Mutating a helical minibinder against a biotin carboxyl carrier protein

The surface this binder covers is a stretch of short strands and loops, with exposed methionines, prolines and phenylalanines among a few acidic side chains. It belongs to the biotin carboxyl carrier protein subunit of acetyl-CoA carboxylase from Ferroacidibacillus organovorans. Every structure and outcome here comes from computation, and none from experiment.

Target sequence: MQAFTAEMAGTLYQVLVTVGQTVSAGEDLYILESMKMEVPFSSPVAGRVATIHKNPGDFVNEGDPILTLEPLR

Starting binder, 90 residues: SSLEEVLEIFEKFKEVIEEIEEEVEEDPEAETINEKIDEAMILYKELFDRADSPEAEEIFKEAMPIIKFLFTFRQLKKILAEQAAEAANQ

Predicted starting complex, target first:
Amino acid sequence: MQAFTAEMAGTLYQVLVTVGQTVSAGEDLYILESMKMEVPFSSPVAGRVATIHKNPGDFVNEGDPILTLEPLR
Amino acid sequence: SSLEEVLEIFEKFKEVIEEIEEEVEEDPEAETINEKIDEAMILYKELFDRADSPEAEEIFKEAMPIIKFLFTFRQLKKILAEQAAEAANQ
């Protein structure tokens, strides 16, 4: 399991993936609104979305879990 | 001019990126890499705040994929550190 945690405090603006979706390395996963900027975050690895912990509109602190990928086997 | 200021900030941003690349080659585990990523984010915000013309907006848009790459790299380091910890327990 590969946990993706918030890199900064902000509001979760958009989640670009759904549970069960296969993602490629470099694929955008979610967008935070932080300091009035929309900041996208990508996966460095391929995987399948196992869990999404937050919804659009939720506030997050740095380190809060956002989603989890599982390795492709 | 406003555009001159934006170009100067972008040059500083690129310098910080080069420093990150050099530090990663020397010691990819260095804690100062995270500090330099934070510095890059401050400069990125300065570009955002000054993106008030088509030309300035284009410079800001050129910086966005670089910031995305830095955070993607930081996330990769977290994943690799977790995998190393799991391997040490086997």

Two binder helices meet the target. On helix 2, M41, Y44, K45 and F48 gather around the target's M8, M35, K36 and M37. Helix 3, from M64 to I79, covers the target's V39 to P44 segment and its N-terminal residues. On that helix, K68 forms a salt bridge with target D28, while R74 and K78 pair with target E7.

Each variant carries two binder mutations and is compared with the parent sequence, meaning the best design so far.

1. The predicted effect of K68->H with F71->L, both in helix 3, is unfavorable. H68 touches target V39 and P40 but lacks the lysine's salt bridge to D28. L71 keeps target E7, M8 and F41 but loses V39. The binder also shifts, bringing its D38 near the like-charged target E62. Lost pairing and new repulsion may both contribute, and the parent sequence stays.

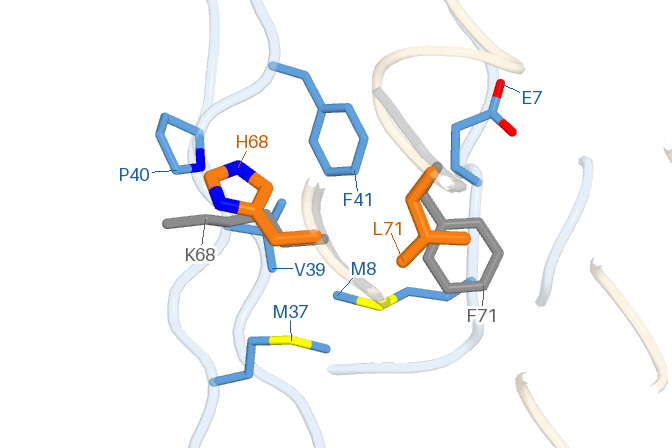
F71->L and K68->H near target E7, M8, V39, P40 and F41, with the old binder laid onto the new pose, old side chains gray, new ones orange and target residues blue. These views use one predicted model apiece and draw its polar contacts as dashes; the text follows the consensus of the predictions, so the two can differ.

2. The change is F71->M with L76->I in helix 3, and the predicted hold on the target is far looser. In the parent sequence, F71 lies against target E7, M8, V39 and F41, and L76 against P44. The variant cannot be placed reliably, so its contacts are unknown. Both replacements are hydrophobic, which suggests that shape matters here too.

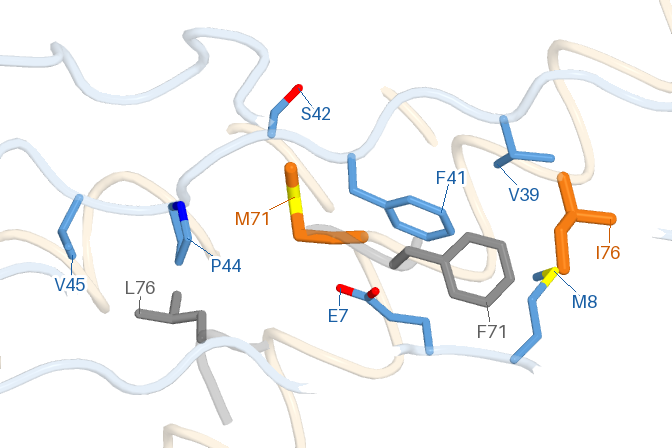
F71->M and L76->I near target E7, M8, F41 and P44.

3. If K68->I and Q75->W are made in helix 3, the binder is expected to bind far worse. No dependable complex emerges. Isoleucine cannot pair with target D28, and tryptophan may be too bulky where Q75 touches target F4 and P44 and hydrogen-bonds to the backbone of A3.

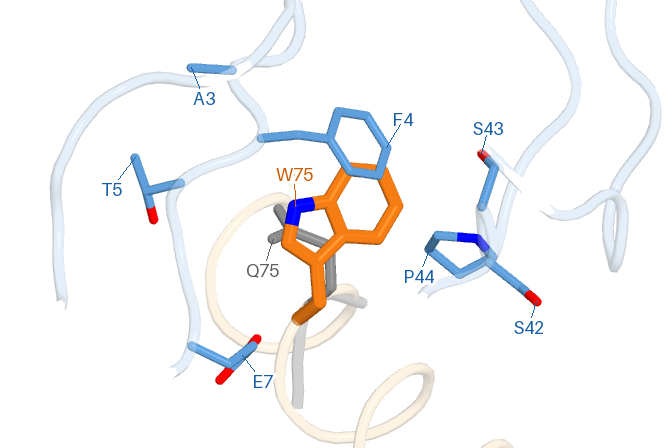
Q75->W near target A3, F4 and P44, with the variant laid onto the earlier pose.

4. Introducing F48->M in helix 2 and I79->M in helix 3 weakens predicted binding. M48 keeps target M37 and trades K36 for S34 and M35, while M79 adds target V45 to its Q2 contact. However, binder M41 loses target M35, and binder Y44 and K45 lose target M37. The gains apparently do not offset this loosening along helix 2.

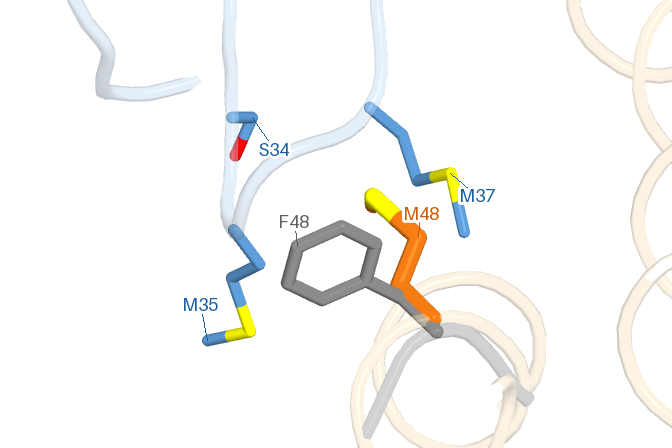
F48->M near target S34, M35 and M37, with the old binder laid onto the new pose.

5. The binder bearing T72->H and L76->V is predicted to stick far worse than the parent sequence. Both original side chains rest on target P44 from successive turns of helix 3. The variant's placement is uncertain, but enlarging one and shortening the other could spoil the fit around the proline ring.

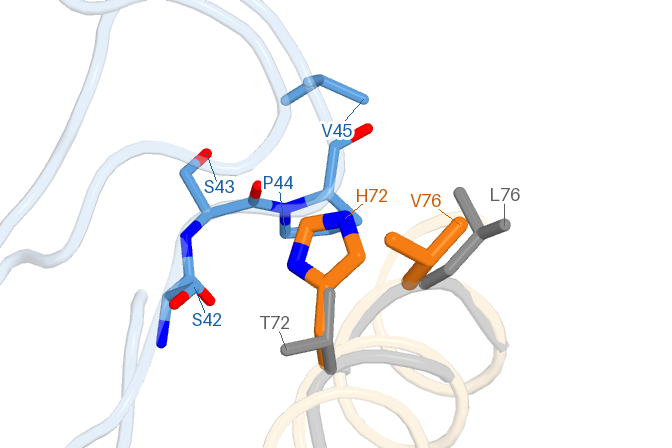
T72->H and L76->V near target S42, P44 and V45, with the variant laid onto the earlier pose.

6. Set against the parent sequence, F48->T in helix 2 with M64->K in helix 3 gives weaker modelled binding. T48 touches target M35 and M37 but not K36. K64 gives up the methionine's contact with target P40 for a hydrogen bond to the target's E38 backbone. Binder M41, Y44 and K45 lose the same contacts as in variant 4, hinting that the phenylalanine helps seat its neighbors.

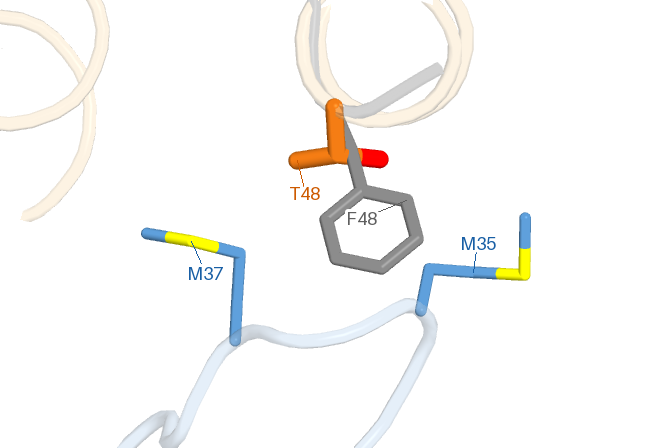
F48->T near target M35 and M37, with the old binder laid onto the new pose.

7. The computed effect of Y44->W in helix 2 with R74->A in helix 3 is strongly unfavorable. A larger ring replaces the tyrosine against target M37, and alanine cannot form the arginine's salt bridge to target E7. With no trustworthy pose, crowding and lost charge are both only possible causes.

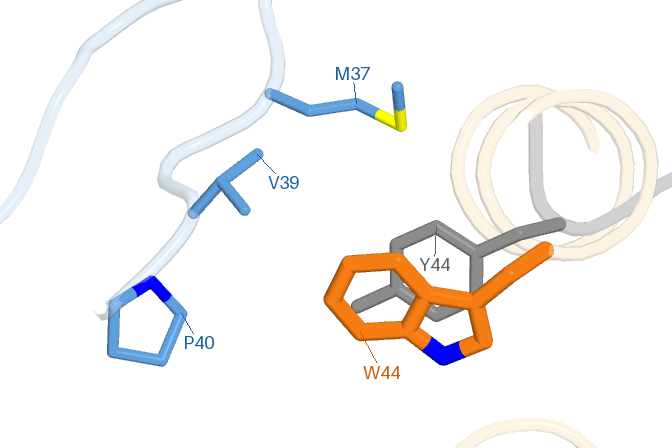
Y44->W near target M37, V39 and P40, with the variant laid onto the earlier pose.

8. Changing K68->L and F71->A in helix 3 leaves the predicted hold far looser. The binder finds no convincing position. Leucine removes the charge facing target D28, and alanine probably leaves a hollow where the ring meets target M8, V39 and F41.

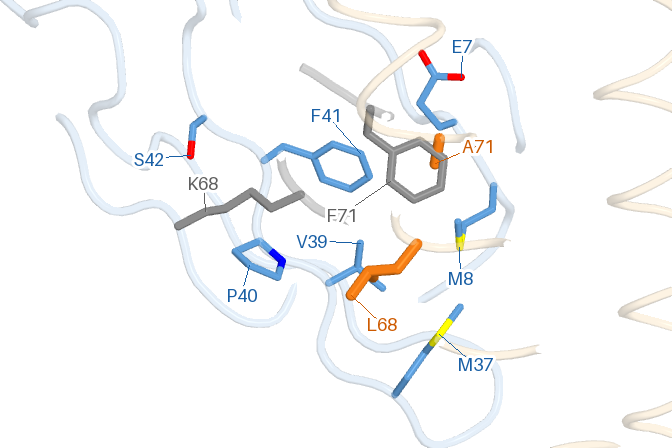
F71->A and K68->L near target M8, V39, P40 and F41.

9. If K45->N in helix 2 accompanies F71->H in helix 3, the binder is expected to bind far worse, and its pose is unresolved. Lysine's long hydrocarbon stem lies along target M35 and M37, which a short asparagine may not reach. Histidine keeps a ring at binder position 71, but a polar one in largely nonpolar surroundings.

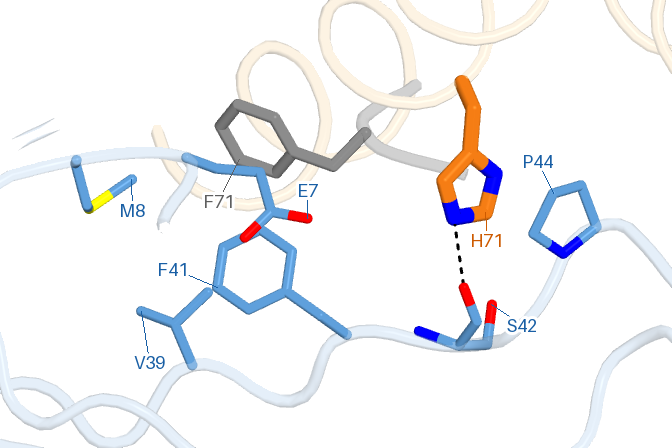
F71->H near target E7, M8, V39 and F41.

10. Placing K45->W in helix 2 and F71->W in helix 3 greatly weakens predicted binding. Again the complex is too uncertain to read. Tryptophan offers ample nonpolar surface, but may not fit beside target M35 and M37 or in the phenylalanine's space by target F41. The parent sequence is still the starting design.

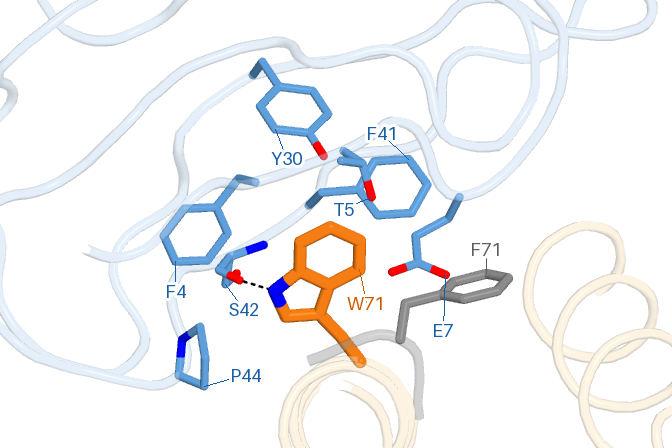
F71->W near target F4, E7, Y30 and F41.

11. The binder bearing Y44->E and K45->Y in helix 2 is predicted to stick about as well as the parent sequence. Both new residues touch target M35, and neither keeps M37. Binder M64 moves from target P40 to M8 and M37, and binder K68 loses its salt bridge to target D28. Gains and losses seem to balance, and the mutations are not kept.

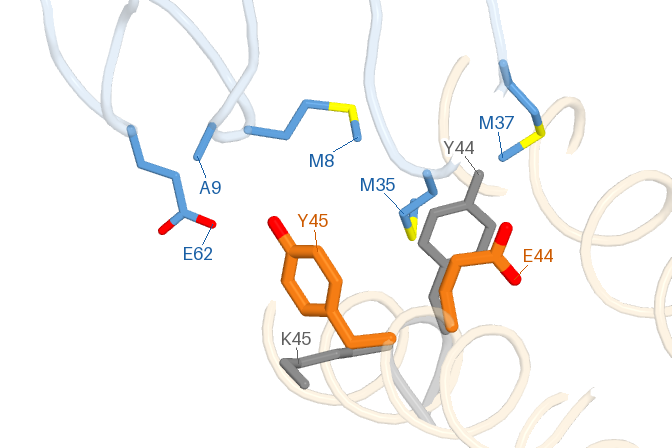
K45->Y and Y44->E near target M8, M35 and M37, with the old binder laid onto the new pose.

12. Against the parent sequence, L3->I in helix 1 with E29->F in a loop gives tighter modelled binding. Neither position has a steady target contact before or after, and binder M64 loses target P40. The contacts do not explain the gain, though an effect on the binder's own fold is possible. This variant becomes the parent sequence.

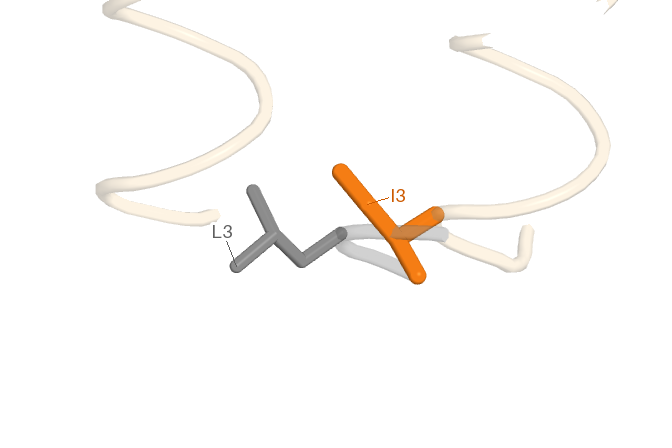
L3->I, with no target residue close enough to be drawn.

13. The predicted effect of Q75->T with E86->M, both in helix 3, is strongly unfavorable. No reliable pose remains. E86 has no lasting target contact in the parent sequence, whereas Q75 reaches target F4 and P44. Threonine, short and less suited to a helix, may fail to span that gap.

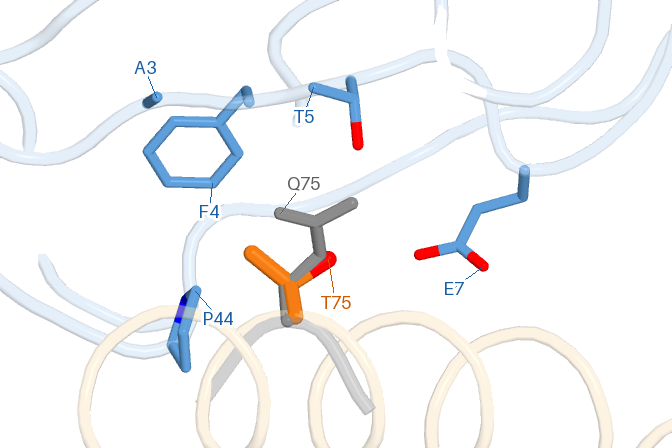
Q75->T near target F4, E7 and P44, with the variant laid onto the earlier pose.

14. The change is F48->L in helix 2 with E86->D in helix 3, and the computed hold is far looser. Binder position 86 stays clear of the target. L48 exchanges target K36 for S34 and M35 while keeping M37, which binder F60 now touches too. Binder M41 and K45 lose target M35, and binder Y44 loses target M37. Replacing F48 once more coincides with helix 2 losing contacts.

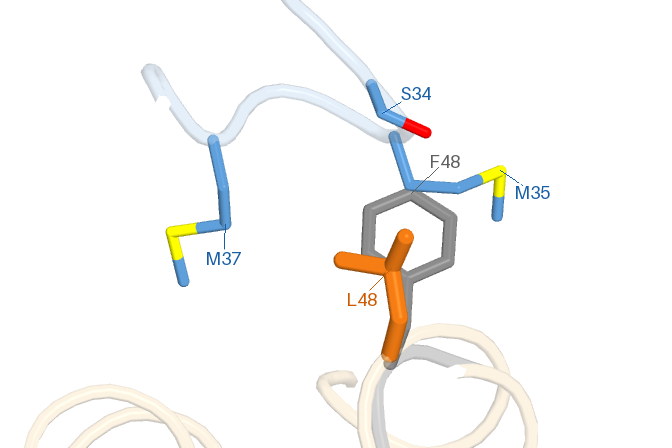
F48->L near target S34, M35 and M37, with the old binder laid onto the new pose.

15. If F60->Y and Q75->M are made in helix 3, the binder is expected to bind better. Y60 only grazes target M37, while M75 keeps target F4 and P44 and adds E7. Binder R74 gains a hydrogen bond to the target's E7 backbone, binder M64 regains target P40, and binder I79 reaches target V45, although binder K78 loses a hydrogen bond to target T5. Flexible, nonpolar methionine plausibly suits the space between the two target rings. Both mutations enter the parent sequence.

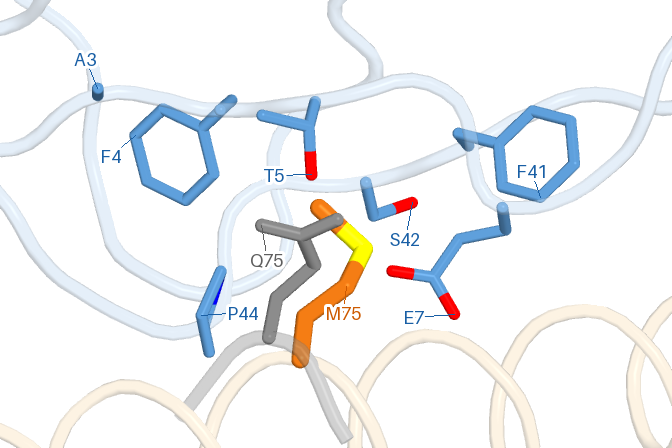
Q75->M near target F4, E7, F41 and P44.

16. Combining Y44->L in helix 2 with M75->Q in helix 3 weakens predicted binding. L44 lacks the tyrosine's contact with target M37. Q75 hydrogen-bonds to the target's A3 backbone but gives up E7. The binder shifts: its F48, A51 and Y60 gain contacts with target methionines while its M41 and K45 lose some. The result fits a preference for methionine at position 75, but the leucine could equally be responsible. The parent sequence stands.

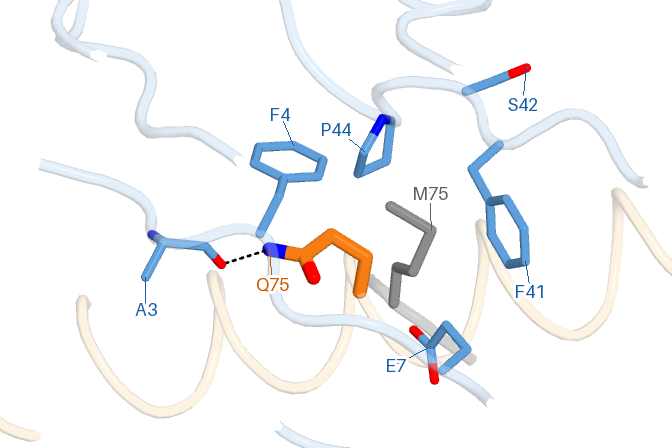
M75->Q near target A3, F4, E7 and P44.

17. The binder bearing D38->F in helix 2 and Y60->P in helix 3 is predicted to stick better than the parent sequence. F38 brushes target E7 and E62, where the aspartate has no steady contact, and P60 loses the light touch on target M37. Binder R74 adds a salt bridge to target E62 and binder M75 reaches target F41, while binder F48 loses target K36. Removing a negative charge near two glutamates may help, though the proline's share is unknown. Both mutations are kept.

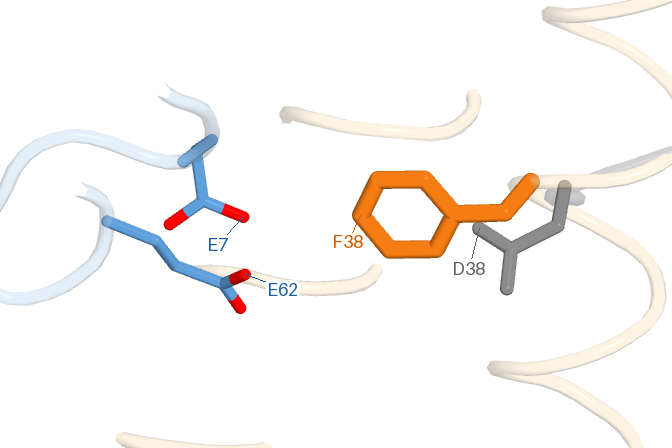
D38->F near target E7 and E62.

Variant 17 is the best design overall, with a confidently modelled interface and far better predicted binding than the start. It carries L3->I, E29->F, D38->F, F60->P (by way of tyrosine) and Q75->M.

Final binder: SSIEEVLEIFEKFKEVIEEIEEEVEEDPFAETINEKIFEAMILYKELFDRADSPEAEEIPKEAMPIIKFLFTFRMLKKILAEQAAEAANQ

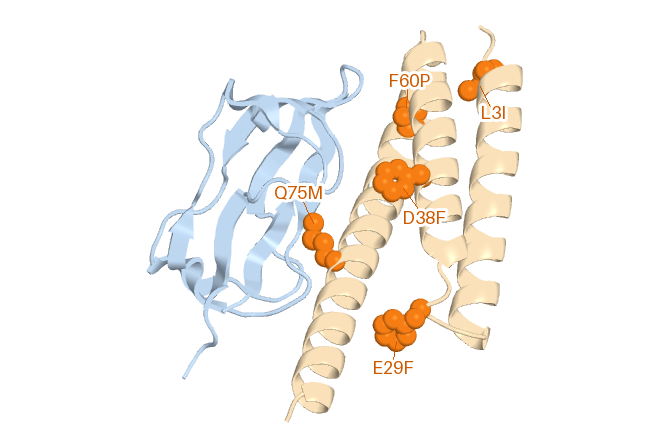
The whole final complex, with the target pale blue, the binder pale orange and side chains that differ from the start as orange spheres.

What this target wants must be inferred from paired mutations, so no single substitution has an isolated effect. On helix 3, the predictions favor phenylalanine at binder position 71, against target E7, M8 and F41. Every variant with a smaller, larger, more flexible or more polar residue there fares worse. They also favor methionine at 75, among target F4, F41 and P44, and keeping binder T72 and L76 against target P44. Binder M64 and I79 extend this nonpolar cover at either end.

Around that center, the predictions favor positive charge: binder R74 and K78 toward target E7, with R74 also reaching E62, and binder K68 toward target D28, although one variant loses that last bridge at no net cost. On helix 2, they favor keeping F48, with M41, Y44 and K45 covering the target's methionines; positions 44 and 45 tolerate at least one joint replacement. The things to avoid appear to be replacing the rings at binder positions 48 and 71, putting a very bulky or short branched residue at 75, and leaving an acidic side chain facing target E7 and E62.